# Substitutions in a minibinder against 4-oxalocrotonate tautomerase

The target is 4-oxalocrotonate tautomerase.

Target sequence: MPLARISVSHDTTDAALRAISDTVYEAMISVANVPLNDKFQILSRHAKGELIYPENGFLGVTYSDNIVFIQITWNAGRTAEIKKAFYRAVVDGIHTRSGLRKEDIIINLVEVQRENWSFGNGEMAFPPT

Starting binder sequence: MVIRADSPEEFERLAAERRRRAREAGLPEPVEAKNEKGQPVIVFVLPSEETGEPGLVSLRLRD

The predicted pose of the binder on its target:
Amino acid sequence: MPLARISVSHDTTDAALRAISDTVYEAMISVANVPLNDKFQILSRHAKGELIYPENGFLGVTYSDNIVFIQITWNAGRTAEIKKAFYRAVVDGIHTRSGLRKEDIIINLVEVQRENWSFGNGEMAFPPT
Amino acid sequence: MVIRADSPEEFERLAAERRRRAREAGLPEPVEAKNEKGQPVIVFVLPSEETGEPGLVSLRLRD
């Protein structure tokens, strides 16, 4: 059960933001085996200077002010190979649909246990059996 | 979109067809991986049959 936090610059077009949102969801379905309708996303636009990155790059990658941060909290258990495929699918889909540079797309996965979710009413969504 | 093939032969046929479609549309080469059971998963960017707009499609074997 994933939650995605997607941070983009304020001047990101609505079309580009929709491409990012759609691609992240589609990659969760197609690569990460997320059930249909499990879509939880926070989309945030940030003023100039509020998306901060190393000016001289990091690990051989140089960024621009069009940088996008995608943080996904999801249940542990997926393999490193599936995670690699997920990163590539998201980046290729966003680039193809929006033209955003692949270098500007940052993905962080935060793995959690199933009991760490409550989807309302103060109830544990996935209790131990 | 997830496509589950019923056999290895069907998997290969569906994969070949989709590789051709992606190339003809100028879309990226598919992403290939293996799941926890060592089974292949291929993820394509393909034109939607409904809209023609690119979208993600995965192909895997049915369990």

All structures and binding effects described here are computed predictions, and none has been measured.

## 1. A33F

Binder A33, on strand 2, only grazes target E81, I82 and A85. Assessed for binding to the target, the A33F mutant is predicted to bind far more strongly than the starting design, and it becomes the baseline.

F33 rests firmly against these helical residues and also reaches target V31. The ring probably fills a largely hydrophobic space that alanine leaves open. This appears to outweigh the packing lost elsewhere, between binder V2, K34 and V43 and target I29, E81 and V31, respectively.

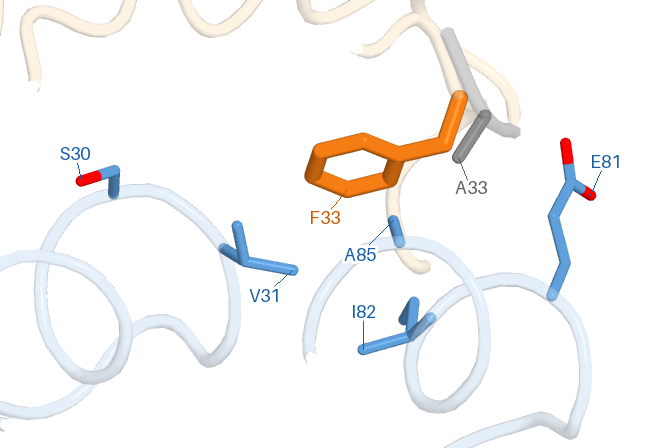
A33F, with the old side chain in gray, the new one in orange and target S30, V31, E81, I82 and A85 in blue. In every panel, a dashed line is a polar contact in that particular model; some don't hold up in repeat predictions, and the text doesn't count them.

## 2. P28R

Binder P28 lies in a loop, against target D92. According to the structural model, P28R greatly decreases binding to the target, and the baseline stands.

R28 keeps the contact with target D92 and forms a salt bridge to it, but also brings positive charge close to target K102. Binder L56 loses contact with target A89. A likely cause of the decline is that the loop needs proline's constrained backbone, with charge repulsion perhaps adding to the cost.

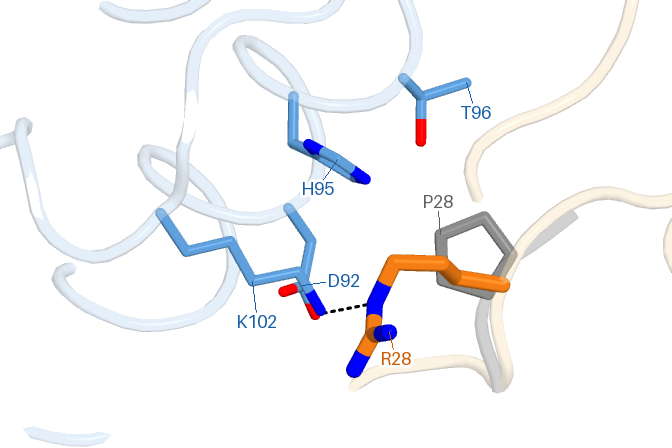
P28R with target D92, H95, T96 and K102.

## 3. V2L

In the baseline, binder V2 on strand 1 makes only marginal contact with target I29. According to the prediction, the V2L mutant binds the target about as well as the baseline, and it is not carried forward.

The longer leucine settles against target I29, while binder L56 loses contact with target A89. Extra hydrophobic contact at this spot seems to be worth little.

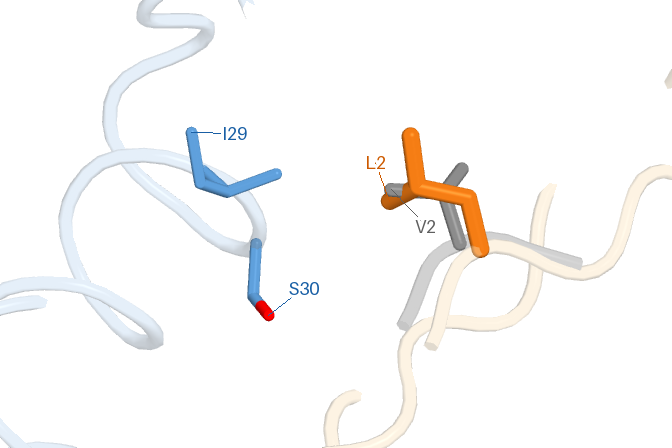
V2L with target I29 and S30.

## 4. L56M

Binder L56, on strand 4, lies against target T23, E26, A27 and A89, and its backbone hydrogen-bonds to E26. The binder with L56M should bind the target less avidly than the baseline, so leucine stays.

M56 keeps the hydrogen bond and most of the same neighbors, exchanging target T23 for S30. Binder V45 also loses contact with target T96. Branched leucine may fit this surface more snugly than methionine, whose flexible chain costs more to hold in place.

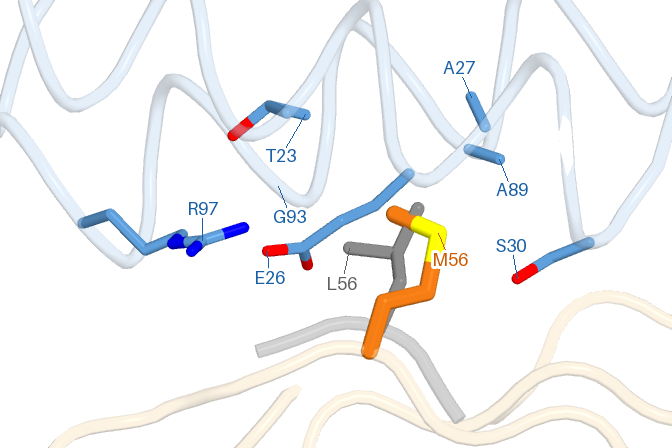
L56M among target residues including T23, E26, A27, S30 and A89.

## 5. E36D

Binder E36, in a loop, leans on target I82. The E36D mutant is predicted to bind about as strongly as the baseline and is not retained.

The shorter aspartate keeps the negative charge but only brushes target I82. This suggests that glutamate's contact with the isoleucine contributes little by itself.

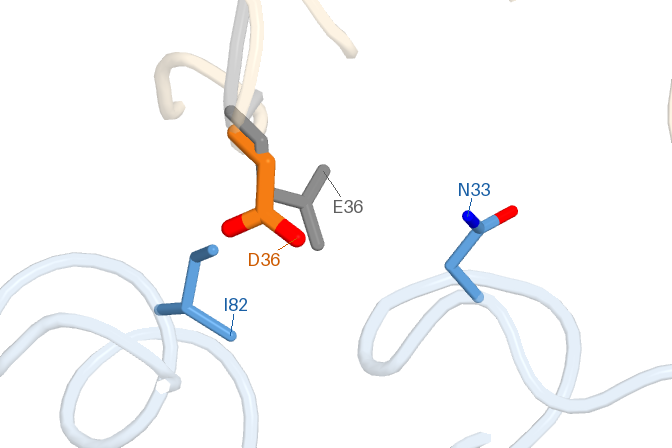
E36D with target N33 and I82.

## 6. G55D

Binder G55, on strand 4, makes slight contact with target E26 and R97. In the structural model, G55D sharply decreases binding to the target, and glycine is kept.

D55 forms a salt bridge with target R97 but sits near the like charge of target E26, and the contact between binder L56 and target A89 is lost. Repulsion, together with the difficulty of fitting a side chain where there was none, plausibly outweighs the new ion pair.

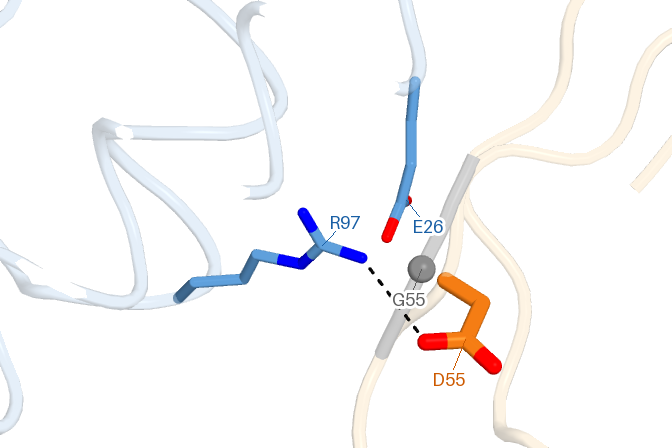
G55D with target E26 and R97.

## 7. E36Q

Binder E36, the loop residue beside target I82, is here replaced by its neutral amide counterpart. According to the prediction, the E36Q mutant binds the target better than the baseline. The baseline becomes A33F+E36Q.

Q36 preserves the contact with target I82 and hydrogen-bonds to the backbone of target G77 and T79. Unlike the carboxylates of glutamate and aspartate, an amide can donate hydrogen bonds to backbone carbonyls, which probably explains why it suits this target loop.

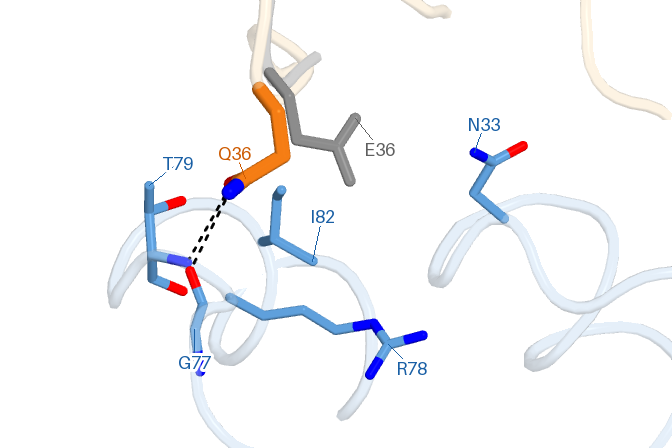
E36Q with target N33, G77, R78, T79 and I82.

## 8. V43N

Binder V43, on strand 3, contacts target S30 in the current baseline. The binder with V43N is expected to bind far less avidly than the baseline, and the substitution is dropped.

The mutant cannot be placed reliably on the target, so its contacts offer no explanation. In general, valine favors β-strands and tolerates burial much better than asparagine, so the substitution may disturb the binder's sheet, the interface or both.

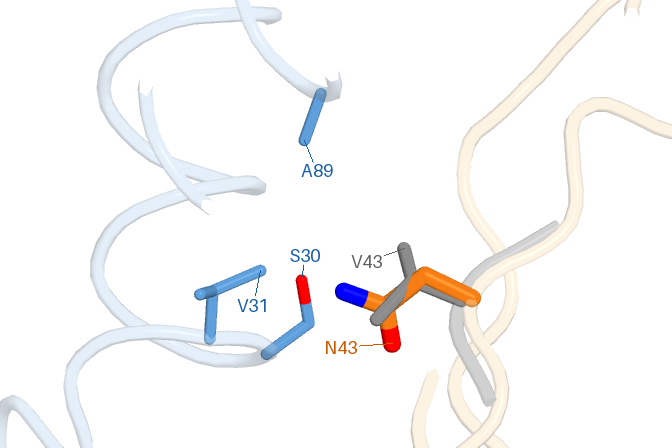
V43N with target S30, V31 and A89.

## 9. K34R

Binder K34, on strand 2, lies alongside target E81 and forms a backbone hydrogen bond to it. When its binding is computed, the K34R mutant binds about as strongly as the baseline, which remains unchanged.

R34 retains the hydrogen bond but not the packing against target E81. A backbone bond does not require a particular side chain, which may explain the tolerance. Binder L56 again loses target A89, so that loss alone is unlikely to account for the large declines with P28R and G55D.

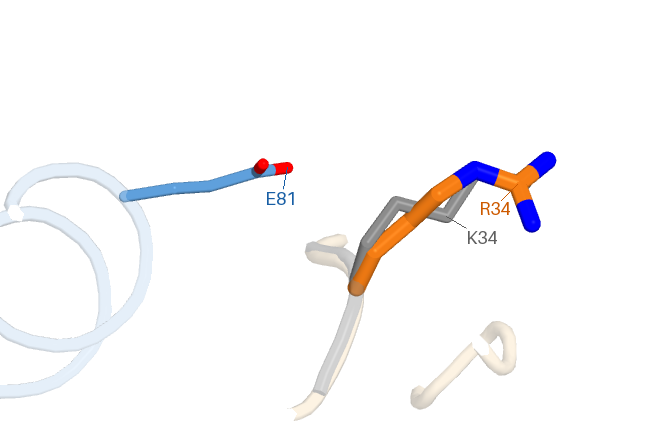
K34R with target E81.

## 10. V31E

Binder V31, on strand 2, sits against target A85 and R88. According to the structural model, V31E greatly decreases binding to the target, so valine is retained.

E31 touches the same residues, with no salt bridge to target R88, and the contacts alone do not explain the result. One possibility is that the carboxylate is partly shielded from water without gaining a compensating partner.

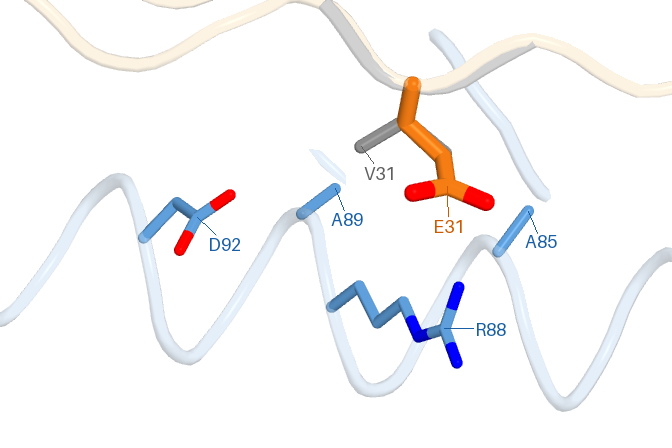
Binder V31E with target A85, R88, A89 and D92.

## 11. P28Y

Binder P28, the loop residue touching target D92, is here changed to tyrosine. The prediction has the P28Y mutant binding the target far worse than the baseline, and it is set aside.

Y28 contacts target D92, H95 and K102 and hydrogen-bonds to H95. Both tyrosine and arginine thus add interactions yet fare poorly. Because tyrosine is uncharged, the shared cause is more likely the loss of proline's compact, rigid ring than repulsion.

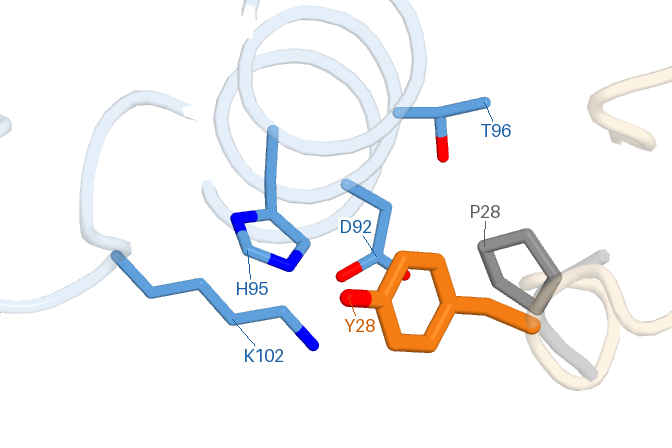
P28Y with target D92, H95, T96 and K102.

## 12. P54I

Binder P54, on strand 4, rests on target T96 and makes a backbone hydrogen bond to target R97. The binder with P54I is expected to bind the target more avidly than the baseline. The baseline becomes A33F+E36Q+P54I.

I54 keeps both interactions and adds side-chain packing against target R97. Isoleucine probably covers the aliphatic part of the arginine, and its β-branched shape may also suit a strand better than proline does.

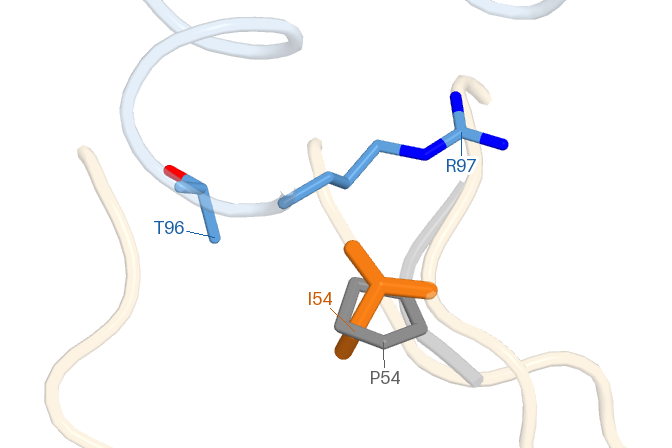
P54I with target T96 and R97.

## 13. L56S

In this baseline, binder L56 on strand 4 contacts target E26, A27 and A89, with a backbone hydrogen bond to E26. The L56S mutant is predicted to bind far less strongly than the baseline and is discarded.

S56 keeps the interactions with target E26 but no longer reaches either alanine. New contacts from binder P28 to target T96 and from binder V31 to target A89 do not compensate. Together with L56M, this suggests that the site needs both the hydrophobic bulk and the shape of leucine.

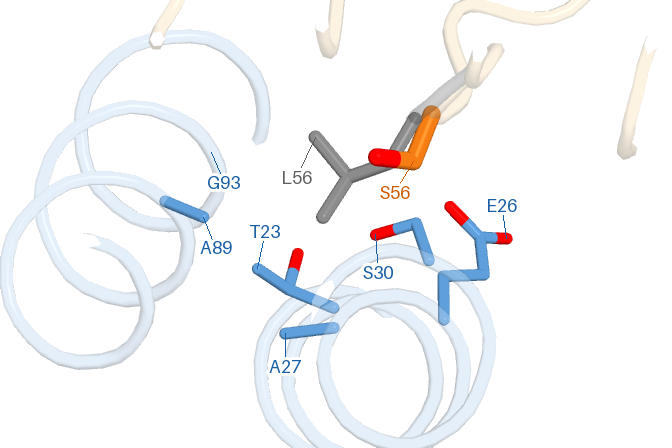
L56S among target residues including E26, A27 and A89.

## 14. L27P

Binder L27, in a loop, has only a glancing contact with target T96. According to the structural model, L27P markedly decreases binding to the target, and the baseline stands.

P27 has no persistent contact with the target, but losing so slight an interaction hardly explains so large an effect. A proline directly before binder P28 may force the loop into an unfavorable shape.

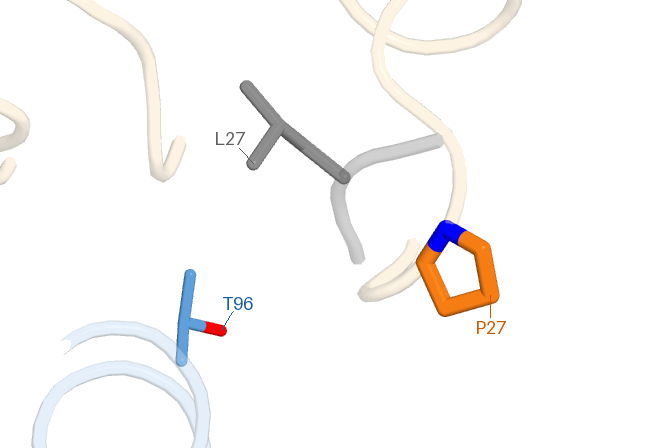
L27P with target T96.

## 15. I3V

Binder I3, on strand 1, makes no lasting contact with the target. According to the prediction, the I3V mutant binds much as the baseline does, and it is not adopted.

V3 likewise stays off the target. Shortening a β-branched residue by a methylene group outside the interface probably changes little.

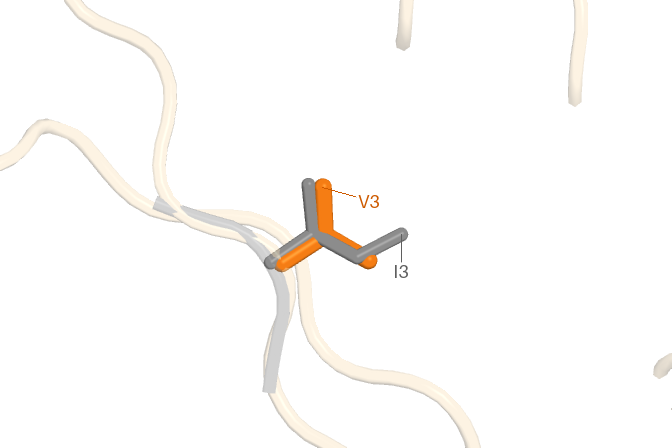
I3V, with no target residue near enough to be drawn.

## 16. K34R

K34R is now made in the A33F+E36Q+P54I baseline, where binder K34 still lies against target E81 and forms a backbone hydrogen bond to it. The mutant is expected to bind about as avidly as the baseline, so lysine remains.

As before, R34 keeps only the hydrogen bond, supporting the inference that side-chain packing matters little at this position.

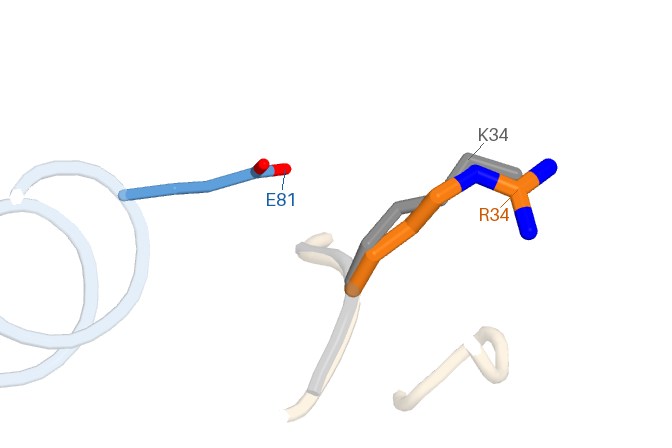
K34R beside target E81.

## The best design and what the target favors

The best design is A33F+E36Q+P54I. It is predicted to bind far better than the starting design, and its interface is modelled with confidence.

Final binder sequence: MVIRADSPEEFERLAAERRRRAREAGLPEPVEFKNQKGQPVIVFVLPSEETGEIGLVSLRLRD

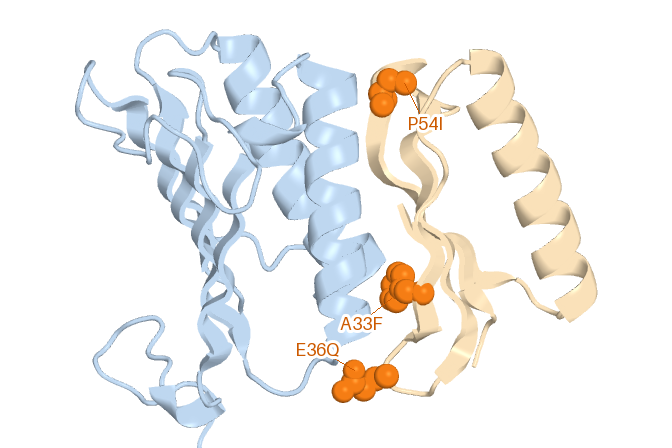
The whole final complex, with the target in pale blue, the binder in pale orange and the side chains from A33F+E36Q+P54I as orange spheres.

The predictions favor a binder whose strands lay well-fitted hydrophobic side chains against the target's helices. The largest gain comes from an aromatic ring at binder position 33, against target V31, E81, I82 and A85. Leucine is preferred at position 56, over target A27 and A89, and isoleucine at 54, against target T96 and R97. Valine is favored over the polar replacements tried at binder positions 31, facing target A85 and R88, and 43, facing target S30.

The favored polar contacts involve a backbone on one side. A neutral amide at binder position 36 reaches the target backbone at G77, while binder K34, I54 and L56 make backbone hydrogen bonds to target E81, R97 and E26, respectively. Binder V45 also contacts target T96, and binder S58 and R60 meet target S30, although their preferences are untested.

The predictions argue against acidic residues at binder positions 31 and 55, asparagine at 43, and serine or methionine at 56. They also favor leaving the binder's L27 and P28 loop residues as they are. A new salt bridge or hydrogen bond is not enough to improve predicted binding, particularly where it sits beside a like charge or replaces a residue that may hold a loop in shape.